A leucine in one of the target's loops offers a hydrophobic side chain next to a glycine and a negatively charged aspartate. It belongs to a site of loops and strands on a MATH domain-containing protein from Endozoicomonas, and the binder is a nanobody of 118 residues. All structures and changes in binding described here come from computation, not experiment.

Target sequence: MKVWRFKILVGYCFALFANLLLSSDGFAFSDTEKRITSLKLMMHAKVSTLKHHNVRLLWKIEGYTQKMLDAITGRKTAIYSPPIYTSPFGYQFRAKLYLNGDGLGQGTHLSLFFVLMKGDYDEFLPWPFQKKITMTLIDQANAGNVTDAFFSDPCSSSFQKPVSDMNIAIGIPTFLPLSTVDKMDNRQFIKDDTLFIQLNVD

Starting nanobody: QVQLVESGGGLVQAGGSLRLSCAASGSIFSNLDVGWYRQAPGKQRDFLAVITYKGETVYADSVKGRFTISRDNAKNTAYLQMNSLKVEDTAVYYCAAEERYLESVVYWGQGTQVTVSS

Computed backbone of the complex, before any changes:
Amino acid sequence: MKVWRFKILVGYCFALFANLLLSSDGFAFSDTEKRITSLKLMMHAKVSTLKHHNVRLLWKIEGYTQKMLDAITGRKTAIYSPPIYTSPFGYQFRAKLYLNGDGLGQGTHLSLFFVLMKGDYDEFLPWPFQKKITMTLIDQANAGNVTDAFFSDPCSSSFQKPVSDMNIAIGIPTFLPLSTVDKMDNRQFIKDDTLFIQLNVD
Amino acid sequence: QVQLVESGGGLVQAGGSLRLSCAASGSIFSNLDVGWYRQAPGKQRDFLAVITYKGETVYADSVKGRFTISRDNAKNTAYLQMNSLKVEDTAVYYCAAEERYLESVVYWGQGTQVTVSS
Repeated sequence: MKVWRFKILVGYCFALFANLLLSSDGFAFSDTEKRITSLKLMMHAKVSTLKHHNVRLLWKIEGYTQKMLDAITGRKTAIYSPPIYTSPFGYQFRAKLYLNGDGLGQGTHLSLFFVLMKGDYDEFLPWPFQKKITMTLIDQANAGNVTDAFFSDPCSSSFQKPVSDMNIAIGIPTFLPLSTVDKMDNRQFIKDDTLFIQLNVD
Repeated sequence: QVQLVESGGGLVQAGGSLRLSCAASGSIFSNLDVGWYRQAPGKQRDFLAVITYKGETVYADSVKGRFTISRDNAKNTAYLQMNSLKVEDTAVYYCAAEERYLESVVYWGQGTQVTVSS
């Protein structure tokens, strides 16, 4: 794990700085000051480690044309990503996408949802689920992704401990207009019949 | 629970204009997507327009250029401005709303009659 290297490097830089400051006054620092400094460095490293547990789901969707036809005809209105865990002993979730939309987005928008799933470790996790969920449609021409985000709502049943395989999906029914999916100025979301959806859970 | 009340319907002569209003209550209006639909006797309910919580709009091809959807978040109200009305625009017009992050939960108004005479 790279936390050890960061801890050593920060400690080394701090020690050099402290040595420069003390070179003229003769080393009056107590062991308590060194221990406080070490605790601050360890706390910084732990915070950085927790931030690195931000999970990114990158969902490659092939066969866009057939999947859109299936959505339009009603044969398969929605598709799901593979399930993923937020951490080794974390929450289980997946993405749900309606290529021809759902609700007020039906026929006009891509509708994109987060689905919290029953996970193996739910008895050991805090509930309700409290995370920021960021949803991205990747621009394969690198001119500008489409991104939106929301915080989990502790009052929503979608973020409570699951009692069935999947909670009710929650997300953005009007994520992106269908009129812009295939053709945007210098942006390209569909390339080689493929699109990429990204979910970040912080 | 979101409640929607349409107003502004009535009788209008072909070529005329009418403005429909949809007043919403029971939710934070700025979190709602709002749409307008219509249903003529013996026909399916047709999509007309939607305005998202971000103010983005999408129109059905049949009304593009004649109808304009808008919203006033301070008044918790969405509007449908209908210009160049035709006899075939005669229908019951419905407001619909959806909270931006809930799957498949759509609220409907009671509808308002619009009748276009030749």

Numbering runs sequentially along each chain, without an antibody scheme. Mutations are always in the nanobody, and each mutant is compared with its parent, the best design up to that point.

## Mutant 1: E98S and E103Y

With E98S and E103Y, both in CDR3, predicted binding is greatly reduced. Binder E98 lies against the target's G103, L104 and P173 and hydrogen-bonds to the L104 backbone, whereas serine keeps only the L104 packing. Binder E103 forms a salt bridge with target K96 and a hydrogen bond with target Y98; tyrosine gives these up and rests on target I168. Either mutation could be responsible.

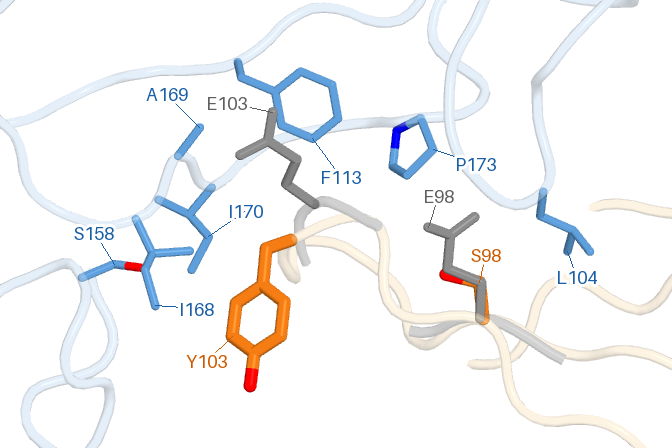
E103Y and E98S near target L104, F113 and I168, with old side chains gray, new ones orange and target residues blue. Each close-up shows one of several predicted models, with close polar atoms joined by dashes; the text goes by what most predictions agree on, which may be fewer bonds.

## Mutant 2: V58Y and E103F

Combining V58Y in CDR2 with E103F makes the modelled interaction much weaker. No reliable pose emerges, so new contacts cannot be read. In the parent, V58 sits against target T108 and H109, where a ring may be too bulky, and phenylalanine cannot reproduce the polar bonds of E103.

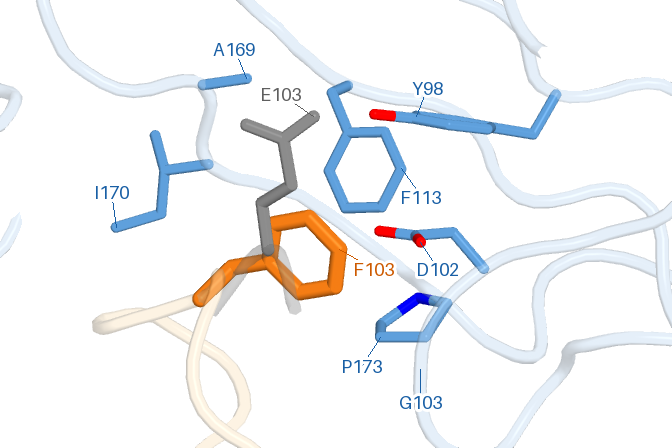
E103F with target Y98, D102, F113 and A169.

## Mutant 3: D33F and V106T

The mutant carrying D33F in CDR1 and V106T in CDR3 is expected to be a far weaker binder, and its placement is uncertain. Phenylalanine cannot make the hydrogen bond from D33 to target T174, while threonine brings a hydroxyl to where valine lies on target G103 and L104. Their separate costs are unknown.

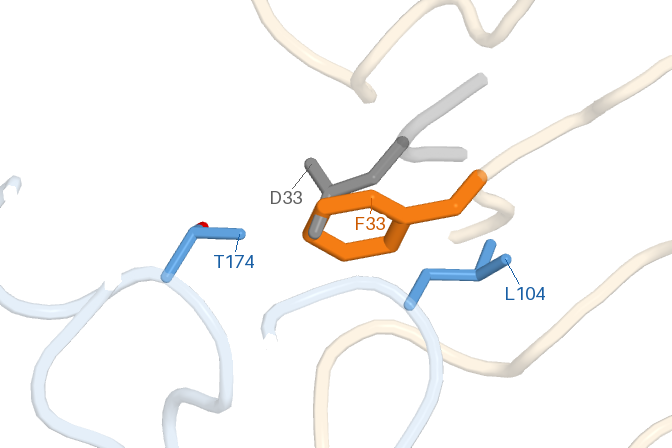
D33F beside target L104 and T174.

## Mutant 4: E98A

E98A alone improves predicted binding. Alanine still packs on target L104, and binder V58 gains contact with target P177. The glutamate had placed its negative charge close to target D102, and relieving that repulsion plausibly outweighs the lost hydrogen bond and packing. This mutant becomes the parent.

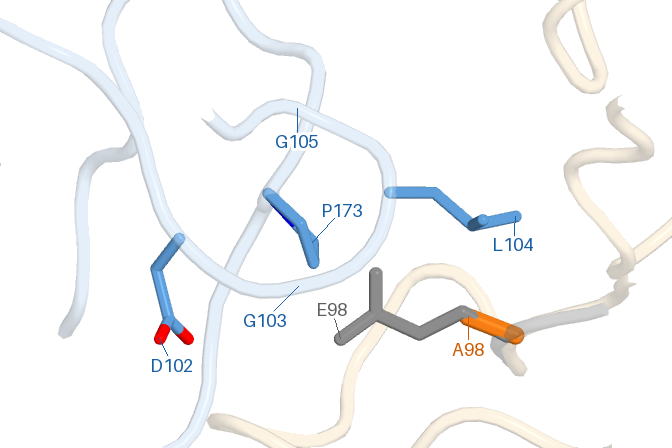
E98A with target D102, G103, L104 and P173.

## Mutant 5: T52Q and E103L

The modelled interaction gets much weaker with T52Q in CDR2 and E103L, and the complex is poorly defined. A long glutamine replaces the compact threonine lying on target T174. Leucine might preserve the packing of E103 on target Y98, F113 and A169, but cannot pair with target K96.

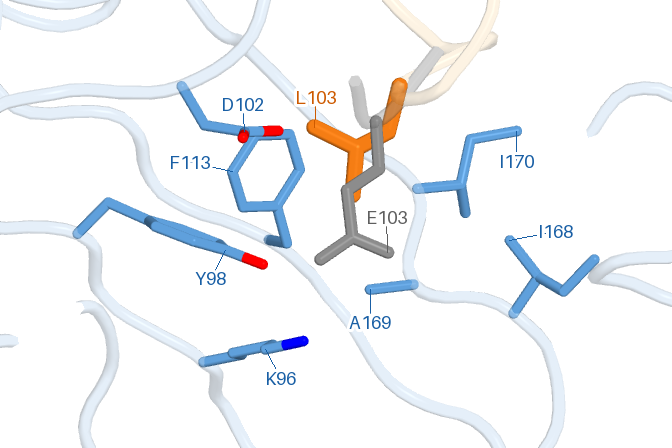
E103L among target K96, Y98, F113 and A169.

## Mutant 6: K54N and S104Y

For K54N in CDR2 with S104Y in CDR3, predicted binding falls sharply and no dependable arrangement is found. Asparagine lacks the charge for the salt bridge between K54 and target D148. Tyrosine may be too large where binder S104 hydrogen-bonds to target D102 through both backbone and side chain.

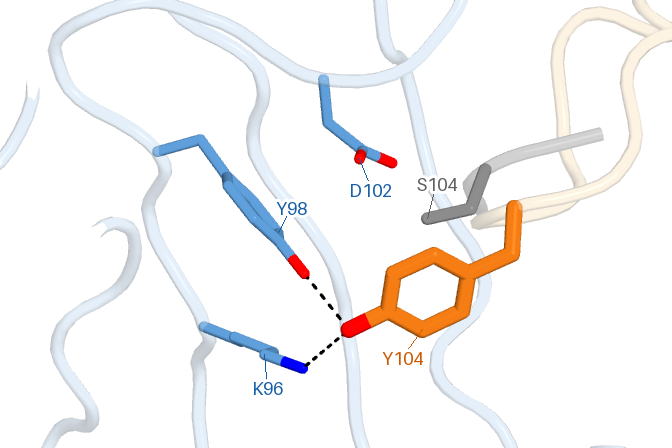
S104Y near target K96, Y98 and D102.

## Mutant 7: E103R and V106I

E103R together with V106I is expected to give a much weaker binder, with no convincing pose. Arginine might seem to suit the nearby target D102, but it also puts a positive charge where the parent pairs with target K96. The extra bulk of isoleucine against target G103 and L104 could contribute too.

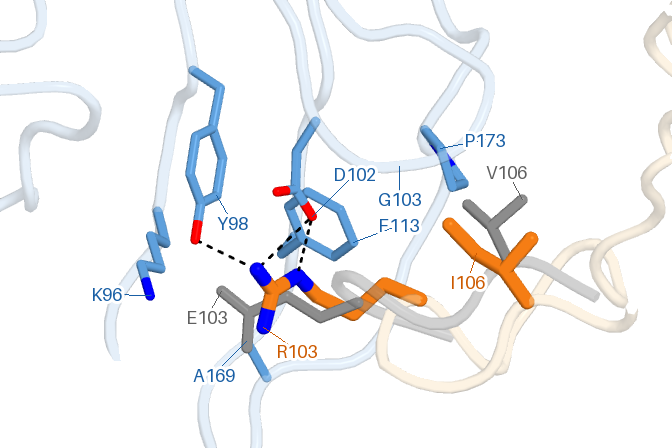
E103R and V106I with target K96, Y98, D102 and G103.

## Mutant 8: A96V

A96V, at the base of CDR3, reduces predicted binding. Alanine only grazes target L104, and valine packs against it, but binder Y37 and V106 lose their own contacts with that leucine. Although binder E56 gains a hydrogen bond to target H109 and contact with P177, the larger side chain appears to displace useful packing.

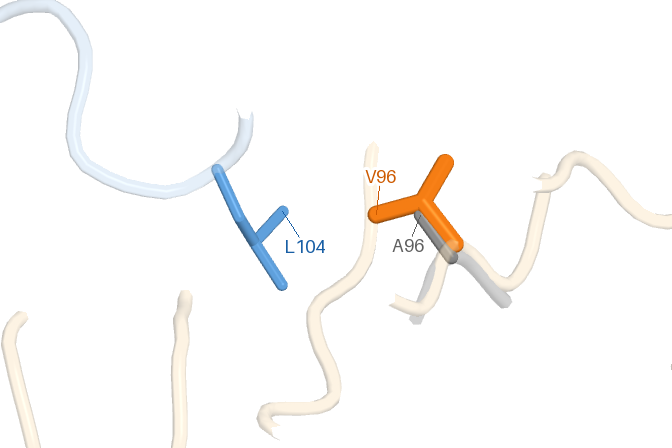
A96V next to target L104.

## Mutant 9: E103Y

When E103Y is made by itself, the modelled interaction is far weaker and the nanobody cannot be placed with confidence. Here the loss belongs to one mutation. The glutamate's bonds to target K96 and Y98 seem worth its proximity to target D102, a reading consistent with the paired phenylalanine, leucine and arginine mutants.

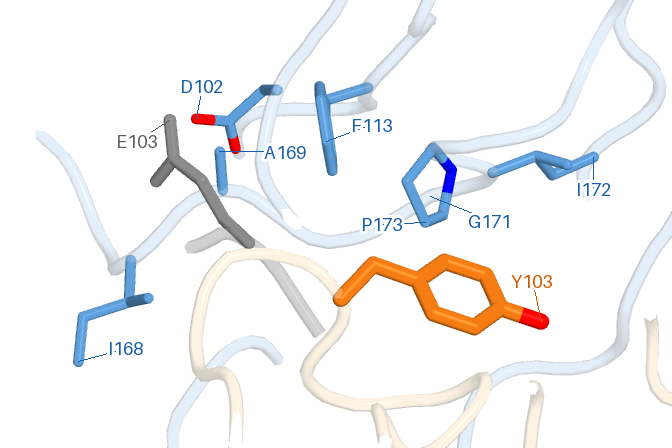
E103Y with target D102, F113, I168 and A169.

## Mutant 10: A98I

A98I greatly reduces predicted binding and leaves the pose unresolved. The parent's alanine already touches target L104, and a branched isoleucine probably does not fit there. The gain from E98A therefore seems to need a small side chain as well as the removal of charge.

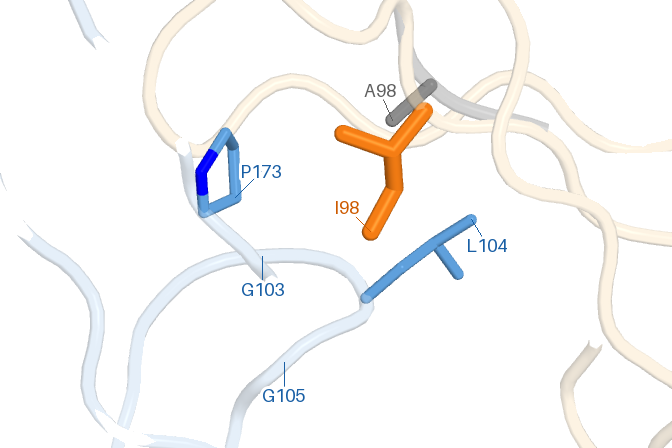
A98I, laid onto the parent's pose, beside target G103, L104 and P173.

## Mutant 11: D33Q and E56W

A much weaker binder is expected from D33Q with E56W in CDR2, and no trustworthy complex results. Glutamine can form hydrogen bonds but may overreach the one D33 makes with target T174. Tryptophan adds a large ring where E56 only brushes target P177. Neither explanation is tested separately.

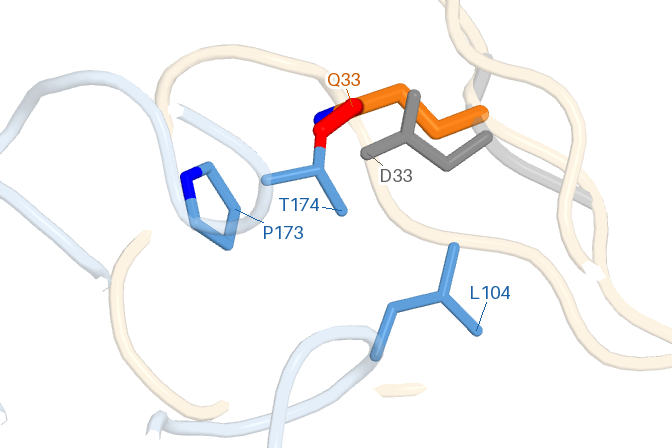
D33Q with target L104, P173 and T174.

## Mutant 12: V50A

With V50A in CDR2, predicted binding drops steeply and the docking becomes uncertain. Valine makes only marginal contact with target L104 and H109, which hardly explains so large an effect. It may fill space beside the leucine or support the shape of CDR2.

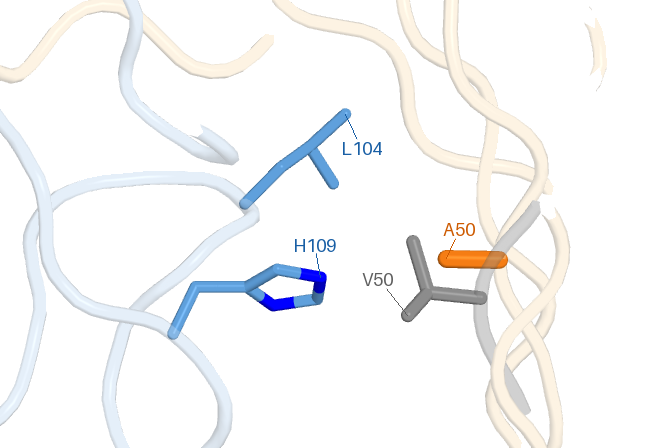
V50A near target L104 and H109.

## Mutant 13: L102S

The modelled interaction gets stronger with L102S in CDR3. Leucine and serine alike merely skim target F113 and P173, so the contacts do not account for the gain. A small polar residue may simply suit a position where leucine finds little to pack against. The mutation is carried forward.

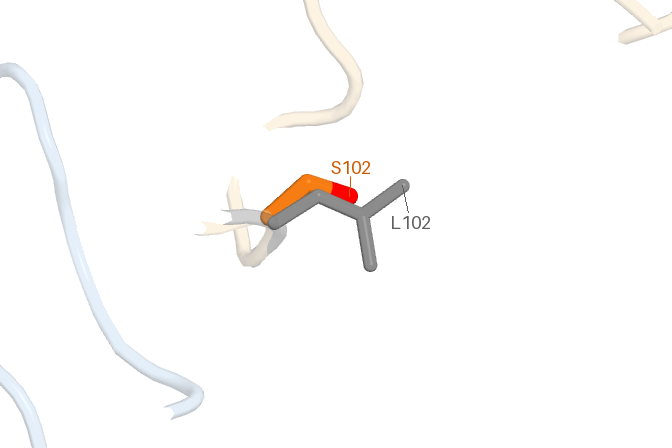
L102S, with no target residue close enough to be drawn.

## Mutant 14: D33S and R100K

Predicted binding is improved by D33S together with R100K in CDR3. Serine gives up the aspartate's hydrogen bond to target T174 and only lightly touches T174 and L104. Lysine, like arginine, stays at the fringe of target G171, I172 and P173. No new contact explains the result, and neither mutation can be credited alone. Both pass into the parent.

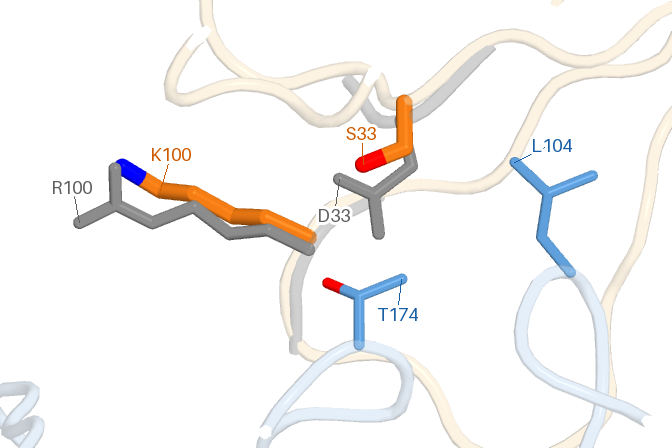
R100K and D33S, shown with target L104 and T174.

## Mutant 15: T52S

T52S is expected to make a far weaker binder. Threonine packs on target T174, whereas serine, shorter by a methyl group, scarcely reaches it. That small piece of packing appears to matter in this parent.

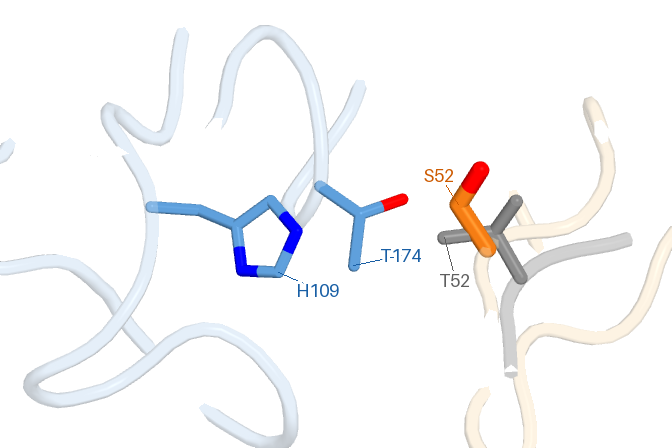
T52S beside target H109 and T174.

## Mutant 16: G35N and V50I

G35N in CDR1 with V50I weakens the modelled interaction. Asparagine packs on target L104, which glycine hardly reaches, and hydrogen-bonds to its backbone; isoleucine keeps the valine's L104 contact and adds target H109. Binder Y101 and S102 also gain hydrogen bonds. However, binder V58 leaves target H109 and P177, and Y101 leaves target I170. As with A96V, added bulk around the leucine may disturb the fit elsewhere.

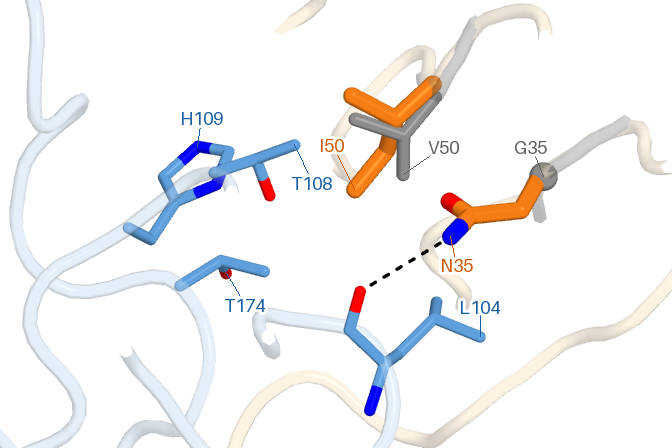
V50I and G35N with target L104, T108, H109 and T174.

## Mutant 17: T52S and Y101S

When T52S is joined by Y101S in CDR3, predicted binding is improved. S52 again has little contact with target T174, but binder S33 now packs on it and hydrogen-bonds to it. Y101 had covered target F150, I170, G171 and I172, with a backbone hydrogen bond to G171; serine retains only F150. Binder Y53 gains packing on target D148, while binder K54 and E103 lose their salt bridges.

Since T52S alone is strongly unfavorable in the same parent, Y101S makes the difference, perhaps by letting CDR3 settle differently. It is not tested without T52S, and both mutations are kept.

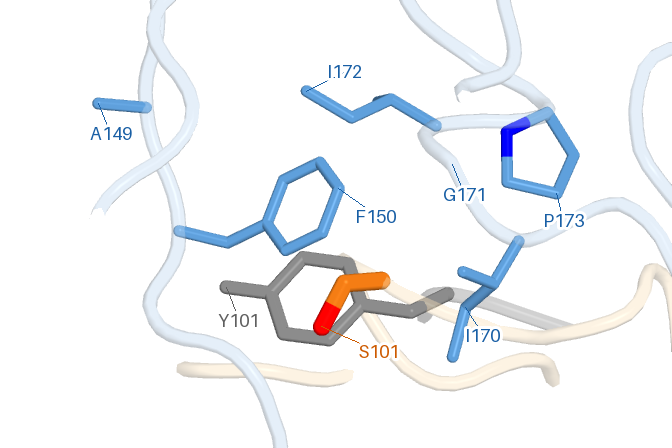
Y101S with target F150, I170, G171 and I172.

## Mutant 18: Y53K and S102W

Y53K in CDR2 with S102W makes the modelled interaction much weaker. Lysine forms a salt bridge with target D148 in place of the tyrosine's hydrogen bond and its packing on D148 and I172. Tryptophan trades the serine's backbone bond with target G171 for contacts with target S156, S158, I168 and I170, which binder E103 uses in the parent. The pose shifts, and binder K100 loses target D148 and A149 while K54 loses target F175. The new contacts seem to come at the expense of the existing arrangement.

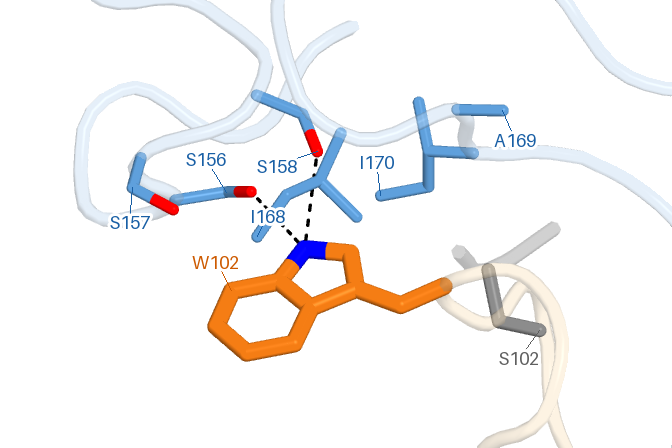
S102W, with the parent laid onto the new pose, near target S156, S158, I168 and I170.

## What the target asks of a binder

The best design is mutant 17, carrying D33S, T52S, E98A, R100K, Y101S and L102S. It is expected to be a far stronger binder than the starting nanobody, and its interface is modelled with confidence.

Final nanobody: QVQLVESGGGLVQAGGSLRLSCAASGSIFSNLSVGWYRQAPGKQRDFLAVISYKGETVYADSVKGRFTISRDNAKNTAYLQMNSLKVEDTAVYYCAAAEKSSESVVYWGQGTQVTVSS

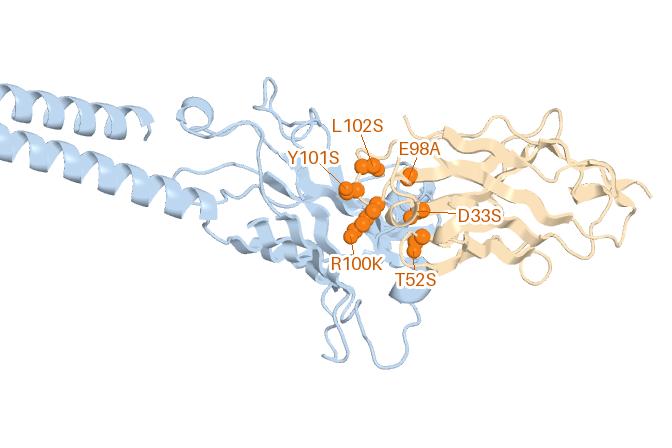
The final complex, with the target pale blue, the binder pale orange and side chains that differ from the start as orange spheres.

The predictions favor a close hydrophobic fit around target L104, supplied by binder Y37, V50, A98 and V106. Position 98 does best small and uncharged, and position 50 as valine. Binder F47, E56 and V58 extend the packing over target T108 and P177.

Elsewhere, the favored contacts are largely polar. Target D148 takes a hydrogen bond from binder Y53 and a salt bridge from K100, and binder K54 bonds to the backbone of target F175. Binder serines 33, 102 and 104 hydrogen-bond to target T174, G171 and D102, respectively, while S101 rests on target F150. Glutamate is preferred at binder 103 over every replacement tried, although those were tested while it paired with target K96; in the final model it bonds to target S156 and S158 and lies on I168 and I170.

The predictions argue against an acid at binder 98, extra bulk around target L104, large hydrophobic residues at binder 102, and trimming binder 50 or 52 in isolation. Above all, they favor side chains that leave neighboring contacts intact or allow the loops to resettle, over those that simply touch more of the target.